The starting design is a 71-residue minibinder that rests two helices and the loop between them against its target, a c-type cytochrome from Bacteroidota.

Target: MKQIFMVLGMCLCSSFVMGQSALDDRMKRGKEIYNVQCIACHMETGDGIVGAFPPLAKSDYLLENIPRAAKEILGGLSGEIVVNGVTYNGVMPSHDLDPKALTDVLNYITNSWGNDHGLIPESLVKKAIN

Starting binder: QSLEMRRVLKLLHMLPYMGPNGKRILAKHVLRKAREIGPEALEEVKRIAIEEGLITPEELEEFLREVDAED

Folding the sequences together gives this model.
């Protein structure tokens, strides 16, 4: 009878590893989306082009407001913004991404290039774009 | 066209969406990248930029001069 409990305990330990796998899976899918829709302007390194396209890597603007980033990726961004003390005044077009894809790319950009935001749940993204 | 050239051309076509300072910075970046790819790529970018009205001939000369001065 005690042998059954030990087997169940080992299964539960496997479940804890799945949480880290969820972020890794989202980032993998997010990178594929980034490489199609974002990389030409924001670069593989997330550095953008200073003064033309803002960085995503270590971006104070991005990291201070993830719900805003979700809305801006989906609906586009125009007007003046300041990122890490540099002014940008160009247009980012809208992107046709469903909530799952938008969540995946947000997890990629907020956890790459020295960013360390942690897991963004799809529920947060859905609430932001409602 | 190479993947690198397709990305350079995508950036070139972003010029109409930039404010004046961003346009200058982006155009110079595009000219540098095209030059790095090769002389045929540079001439193609210059041709498209002028023919499609993305920059003026005066702007093109100024931006090339600025790129050369920064090297």

The binder's first helix meets the target's helical I39, A40 and C41 and its loop residues F53 and V91. The connecting loop reaches target A52, F53 and N89, and the second helix covers I49 and G51 through F53. All structures and binding changes here are a model's predictions, not measurements. Each round mutates the best design so far, called the reference.

Problem 1. M14I changes a first-helix residue lying against target F53, and H29F a second-helix residue against target I49. Is predicted binding stronger or weaker?

Solution. Weaker. I14 keeps F53 and F29 adds target M43, but contacts elsewhere with V91, N89 and A52 are lost. The branched isoleucine may shift the binder, though the two mutations cannot be separated.

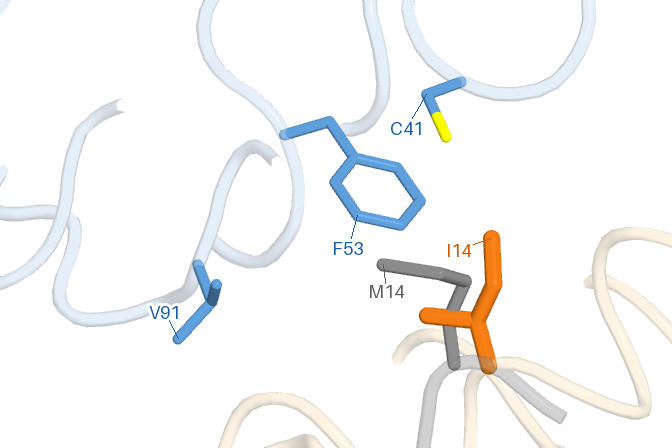
M14I beside target C41, F53 and V91, with the old side chain gray, the new one orange and target residues blue. Throughout, dashed lines are the polar contacts of just the one model drawn; the text counts only contacts that most of the models share.

Problem 2. R7K and Y17R alter the first helix, where R7 touches target I39 and Y17 rests on target V91, their backbones hydrogen-bonded. Would this variant be expected to outcompete the reference?

Solution. No, plausibly it would lose. The model cannot place it reliably, so contacts offer no explanation.

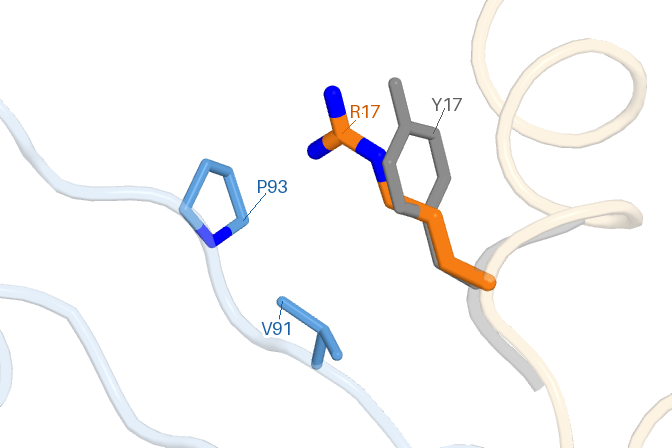
Y17R near target V91 and P93.

Problem 3. T56S changes a binder loop residue with no lasting target contact. Which is predicted to bind more tightly, variant or reference?

Solution. Neither; they look equivalent. Serine also stays off the target, so the missing methyl probably matters little. T56 stays.

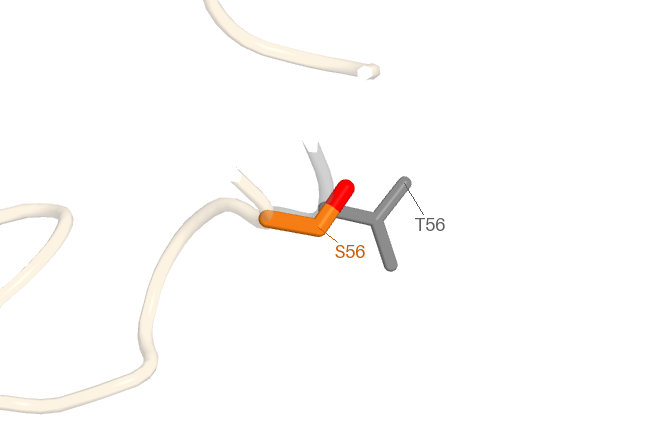
T56S, with no target residue close enough to draw.

Problem 4. H29Y replaces the second-helix histidine that touches target I49. Does it raise, lower or preserve predicted binding?

Solution. It raises it, and H29Y joins the reference. Y29 spans target M43 and I49, and its larger ring likely covers these hydrophobic side chains better. Phenylalanine reaches both too, which casts suspicion on M14I in round 1, although tyrosine's hydroxyl could also matter.

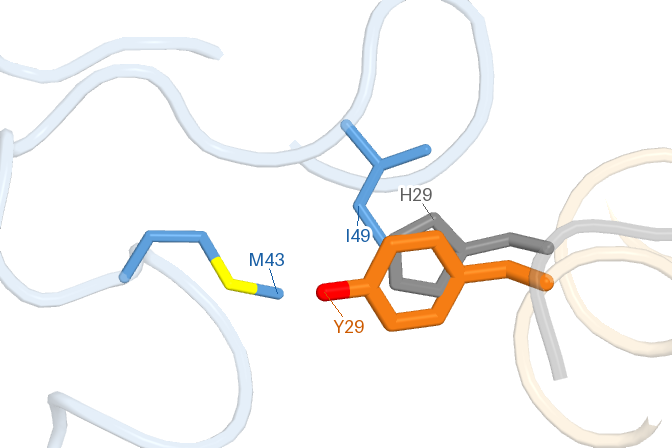
H29Y beside target M43 and I49.

Problem 5. M14V shortens the first-helix side chain resting on target F53. Which word fits the modelled binding, stronger or weaker?

Solution. Weaker, by a wide margin. No dependable bound structure emerges. Valine may lack methionine's reach, and its branching next to the backbone, shared with isoleucine, suits helices poorly.

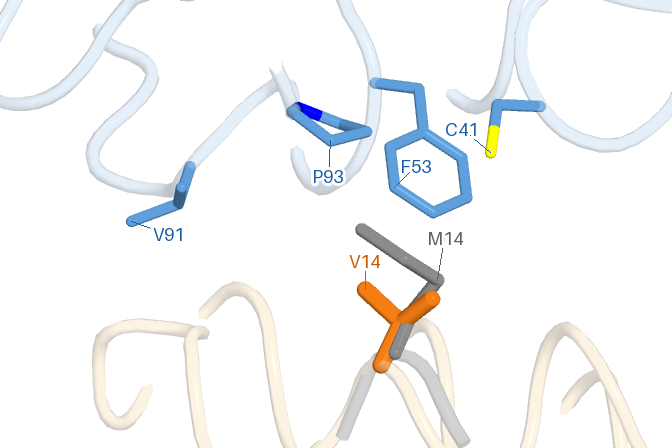
M14V among target C41, F53, V91 and P93.

Problem 6. L3I alters a first-helix residue off the interface, and M18Q a loop residue lying on target A52 and F53. Would the variant outcompete the reference in the model?

Solution. Yes, by a large predicted margin, and both mutations carry forward. Q18 rests on A52 and hydrogen-bonds to its backbone, while I3 finds no steady partner. An amide suits exposed loop backbone, making glutamine a plausible cause, but neither mutation is tested alone.

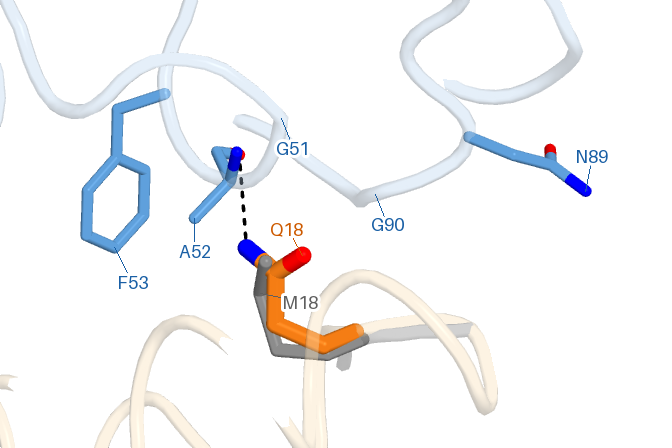
M18Q near target G51, A52, F53, N89 and G90.

Problem 7. G22V adds a side chain where the second helix only grazes target G51 and A52. Which should bind more tightly in the prediction, variant or reference?

Solution. The variant, which becomes the reference. V22 nestles against target A52 and G90, probably filling a gap between two loops. The interface also resettles: binder K10 hydrogen-bonds to the backbone of target V36, and L11 engages A40 and I49. Binder L11 and M14 leave F53, and Y17 loses its backbone bond to V91.

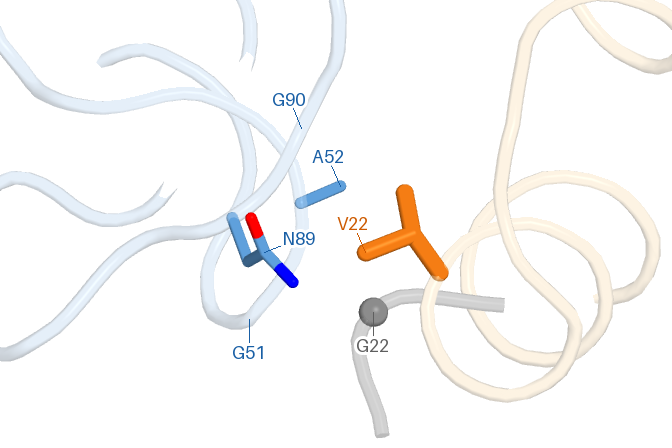
G22V beside target G51, A52, N89 and G90.

Problem 8. L9I changes a first-helix residue with no consistent target contact. Is computed binding raised, lowered or preserved?

Solution. Preserved. I9 is equally uninvolved, which likely explains the tolerance. The reference keeps L9.

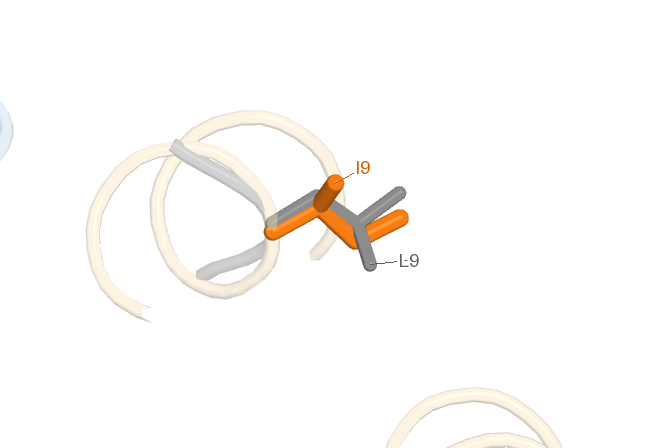
L9I, with no target residue within drawing distance.

Problem 9. K10R and M14S both fall in the first helix. K10 touches target A40 and bonds to the V36 backbone, while M14 now leans on target P93. Is binding predicted to be stronger or weaker?

Solution. Weaker. R10 keeps lysine's contacts and adds a bond to the backbone of target Q37, but S14 loses touch with the target and binder Y17 slips off V91. The lost hydrophobic packing may outweigh the added hydrogen bond.

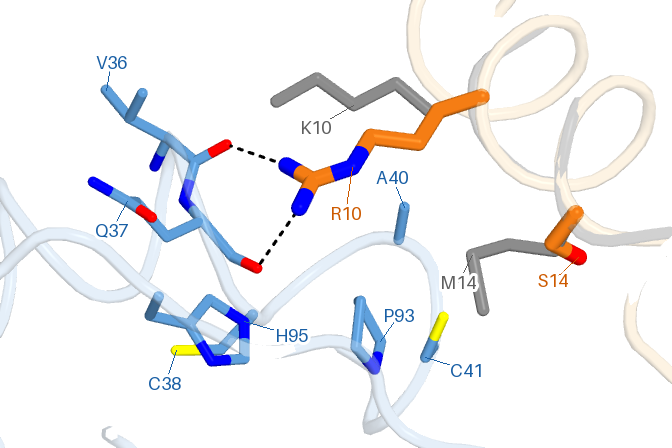
K10R and M14S, with target residues including V36, Q37, A40 and P93.

Problem 10. Q18V replaces the loop glutamine, which in this reference sits against target F53 and V91 and bonds to the V91 backbone. Should we expect the variant to outcompete the reference?

Solution. No, it is predicted to lose badly. Its placement is uncertain, but valine's short side chain cannot hydrogen-bond, which plausibly removes an anchor.

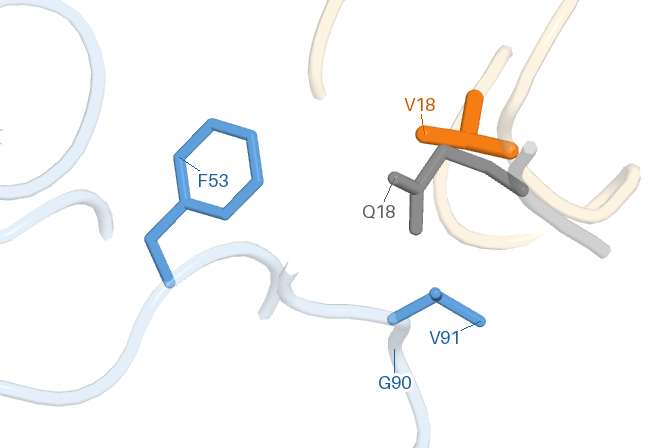
Q18V near target F53, G90 and V91.

Problem 11. R7K and M14A change first-helix residues, the former touching target I39 and A40, the latter P93. Does the model favor variant or reference for tighter binding?

Solution. The reference. K7 keeps arginine's partners, but A14 falls short of the target and binder Y17 again leaves V91. The parallel with serine suggests that position 14 needs length, though R7K may contribute.

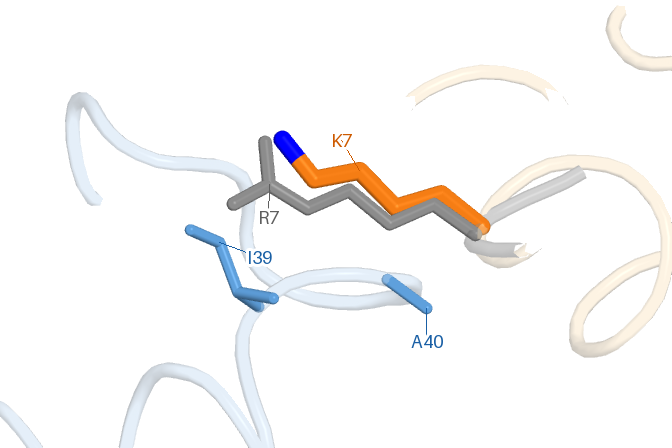
R7K beside target I39 and A40.

Problem 12. K10L replaces the lysine that meets target A40 and the V36 backbone, and Y29M the ring covering target M43 and I49. Does the pair raise, lower or preserve expected binding?

Solution. It lowers it. L10 retains only A40, and M29 only I49. Binder L26 gains I49 and A52, while R7 loses A40. Giving up the hydrogen bond, the aromatic cover or both could account for the decline.

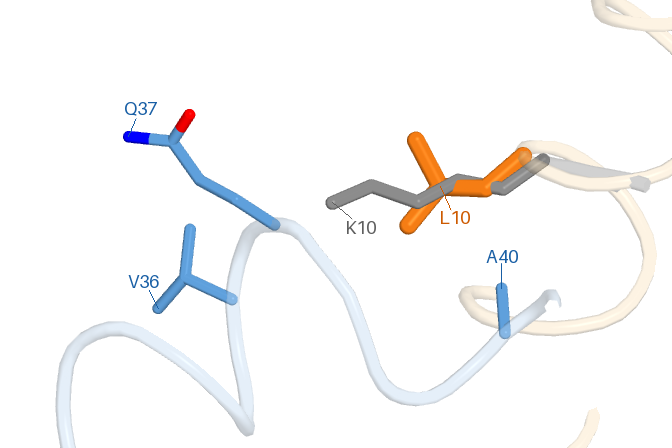
K10L near target V36, Q37 and A40.

Problem 13. L11F enlarges a first-helix residue against target A40, C41 and I49, and Q18S shortens the loop residue against target F53 and V91. Stronger or weaker predicted binding?

Solution. Much weaker. F11 adds target M43 and F53, and binder R7 gains bonds to the I39 and A40 backbone. However, S18 disengages, K10 loses its V36 bond and M14 leaves P93. Serine is probably too short to replace glutamine, and the bulky ring may also displace the helix.

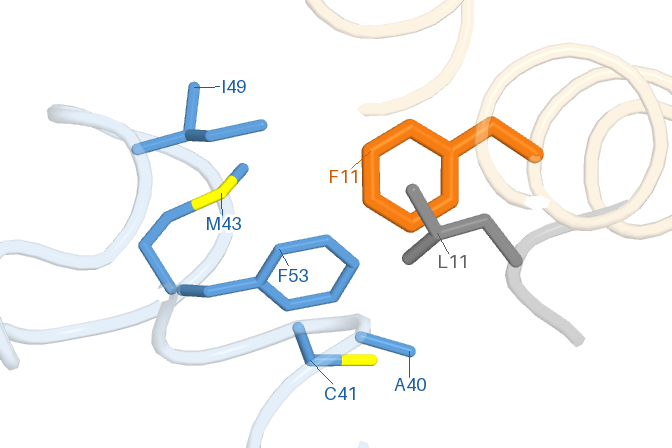
L11F among target A40, C41, M43, I49 and F53.

Problem 14. L11V trims the leucine on target A40, C41 and I49, while L26Y enlarges a second-helix residue on target F53. Would this variant be predicted to beat the reference to the target?

Solution. No, plausibly it would lose heavily. V11 touches A40 and F53, and Y26 keeps F53 while bonding to the backbone of target A52. Binder M14 loses P93, and Q18 loses F53. Moving bulk from one helix to the other may spoil the fit, with either mutation potentially responsible.

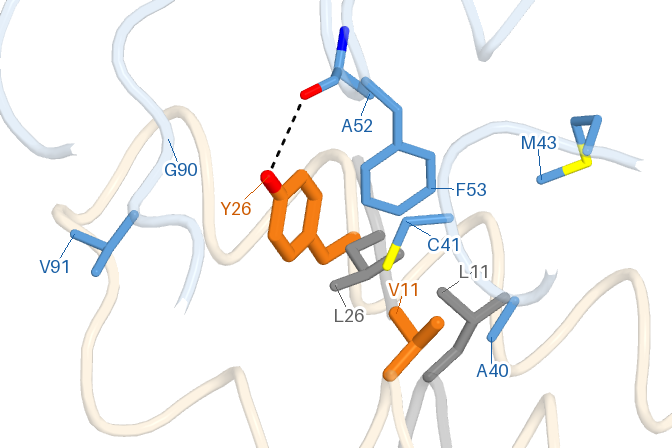
L11V and L26Y, with target residues including A40, C41, A52 and F53.

Problem 15. K10N alone replaces the first-helix lysine that lies on target A40 and bonds to the V36 backbone. Which has the tighter computed binding, variant or reference?

Solution. The reference does. N10 merely brushes A40, and the hydrogen bond is gone. Polarity without lysine's reach appears insufficient.

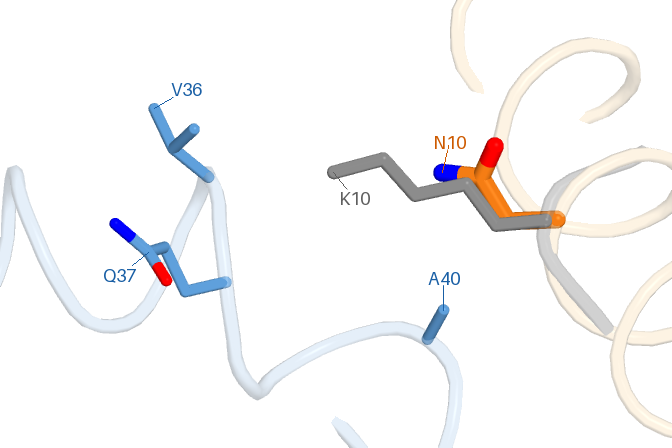
K10N near target V36, Q37 and A40.

Problem 16. V22I adds a carbon to the second-helix valine between target A52 and G90. Does it raise, lower or preserve modelled binding?

Solution. It lowers it. I22 has the same partners, so the contacts do not explain the loss. The space may simply fit valine better.

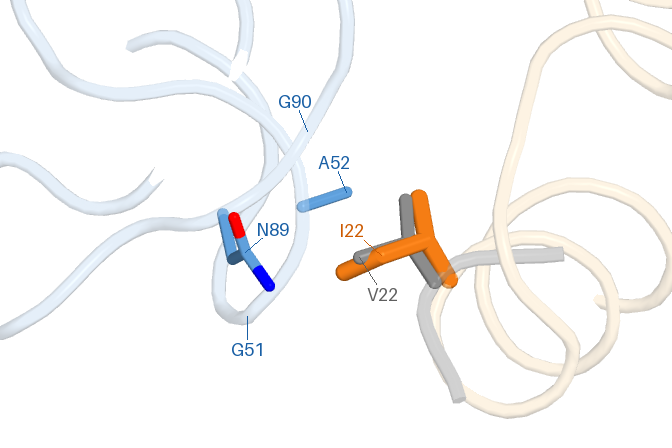
V22I beside target G51, A52, N89 and G90.

The best design is the reference from round 7, carrying L3I, M18Q, G22V and H29Y. It is predicted to bind far better than the start, and its interface is modelled with confidence.

Final binder: QSIEMRRVLKLLHMLPYQGPNVKRILAKYVLRKAREIGPEALEEVKRIAIEEGLITPEELEEFLREVDAED

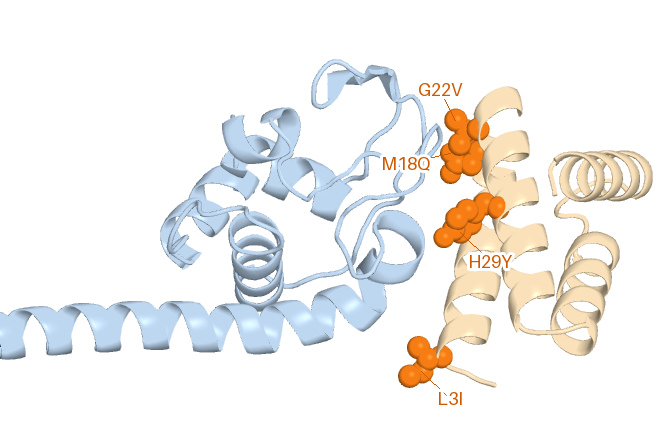
The final complex, with the target pale blue, the binder pale orange and side chains that differ from the start as orange spheres.

What does this target want? The predictions favor closely fitted hydrophobic side chains, together with long polar ones that reach its backbone. On the binder's first helix, that means R7 over target I39 and A40, K10 bonding to V36, a medium-sized L11 against A40, C41 and I49, a long, flexible M14 on P93, and Y17 on V91. In the loop, they favor glutamine at 18, bonding to the V91 backbone. On the second helix, they favor a compact valine at 22 against target A52 and G90 and an aromatic tyrosine at 29 across M43 and I49, with I25 and L26 retained over G51 and F53.

The conservative swaps at 9 and 56, away from the interface, make little predicted difference. The predictions disfavor shorter side chains at 10 and 18, small or branched ones at 14, and either glycine or isoleucine at 22. Resizing 11 or 26 also looks risky, although that evidence comes only from paired mutations.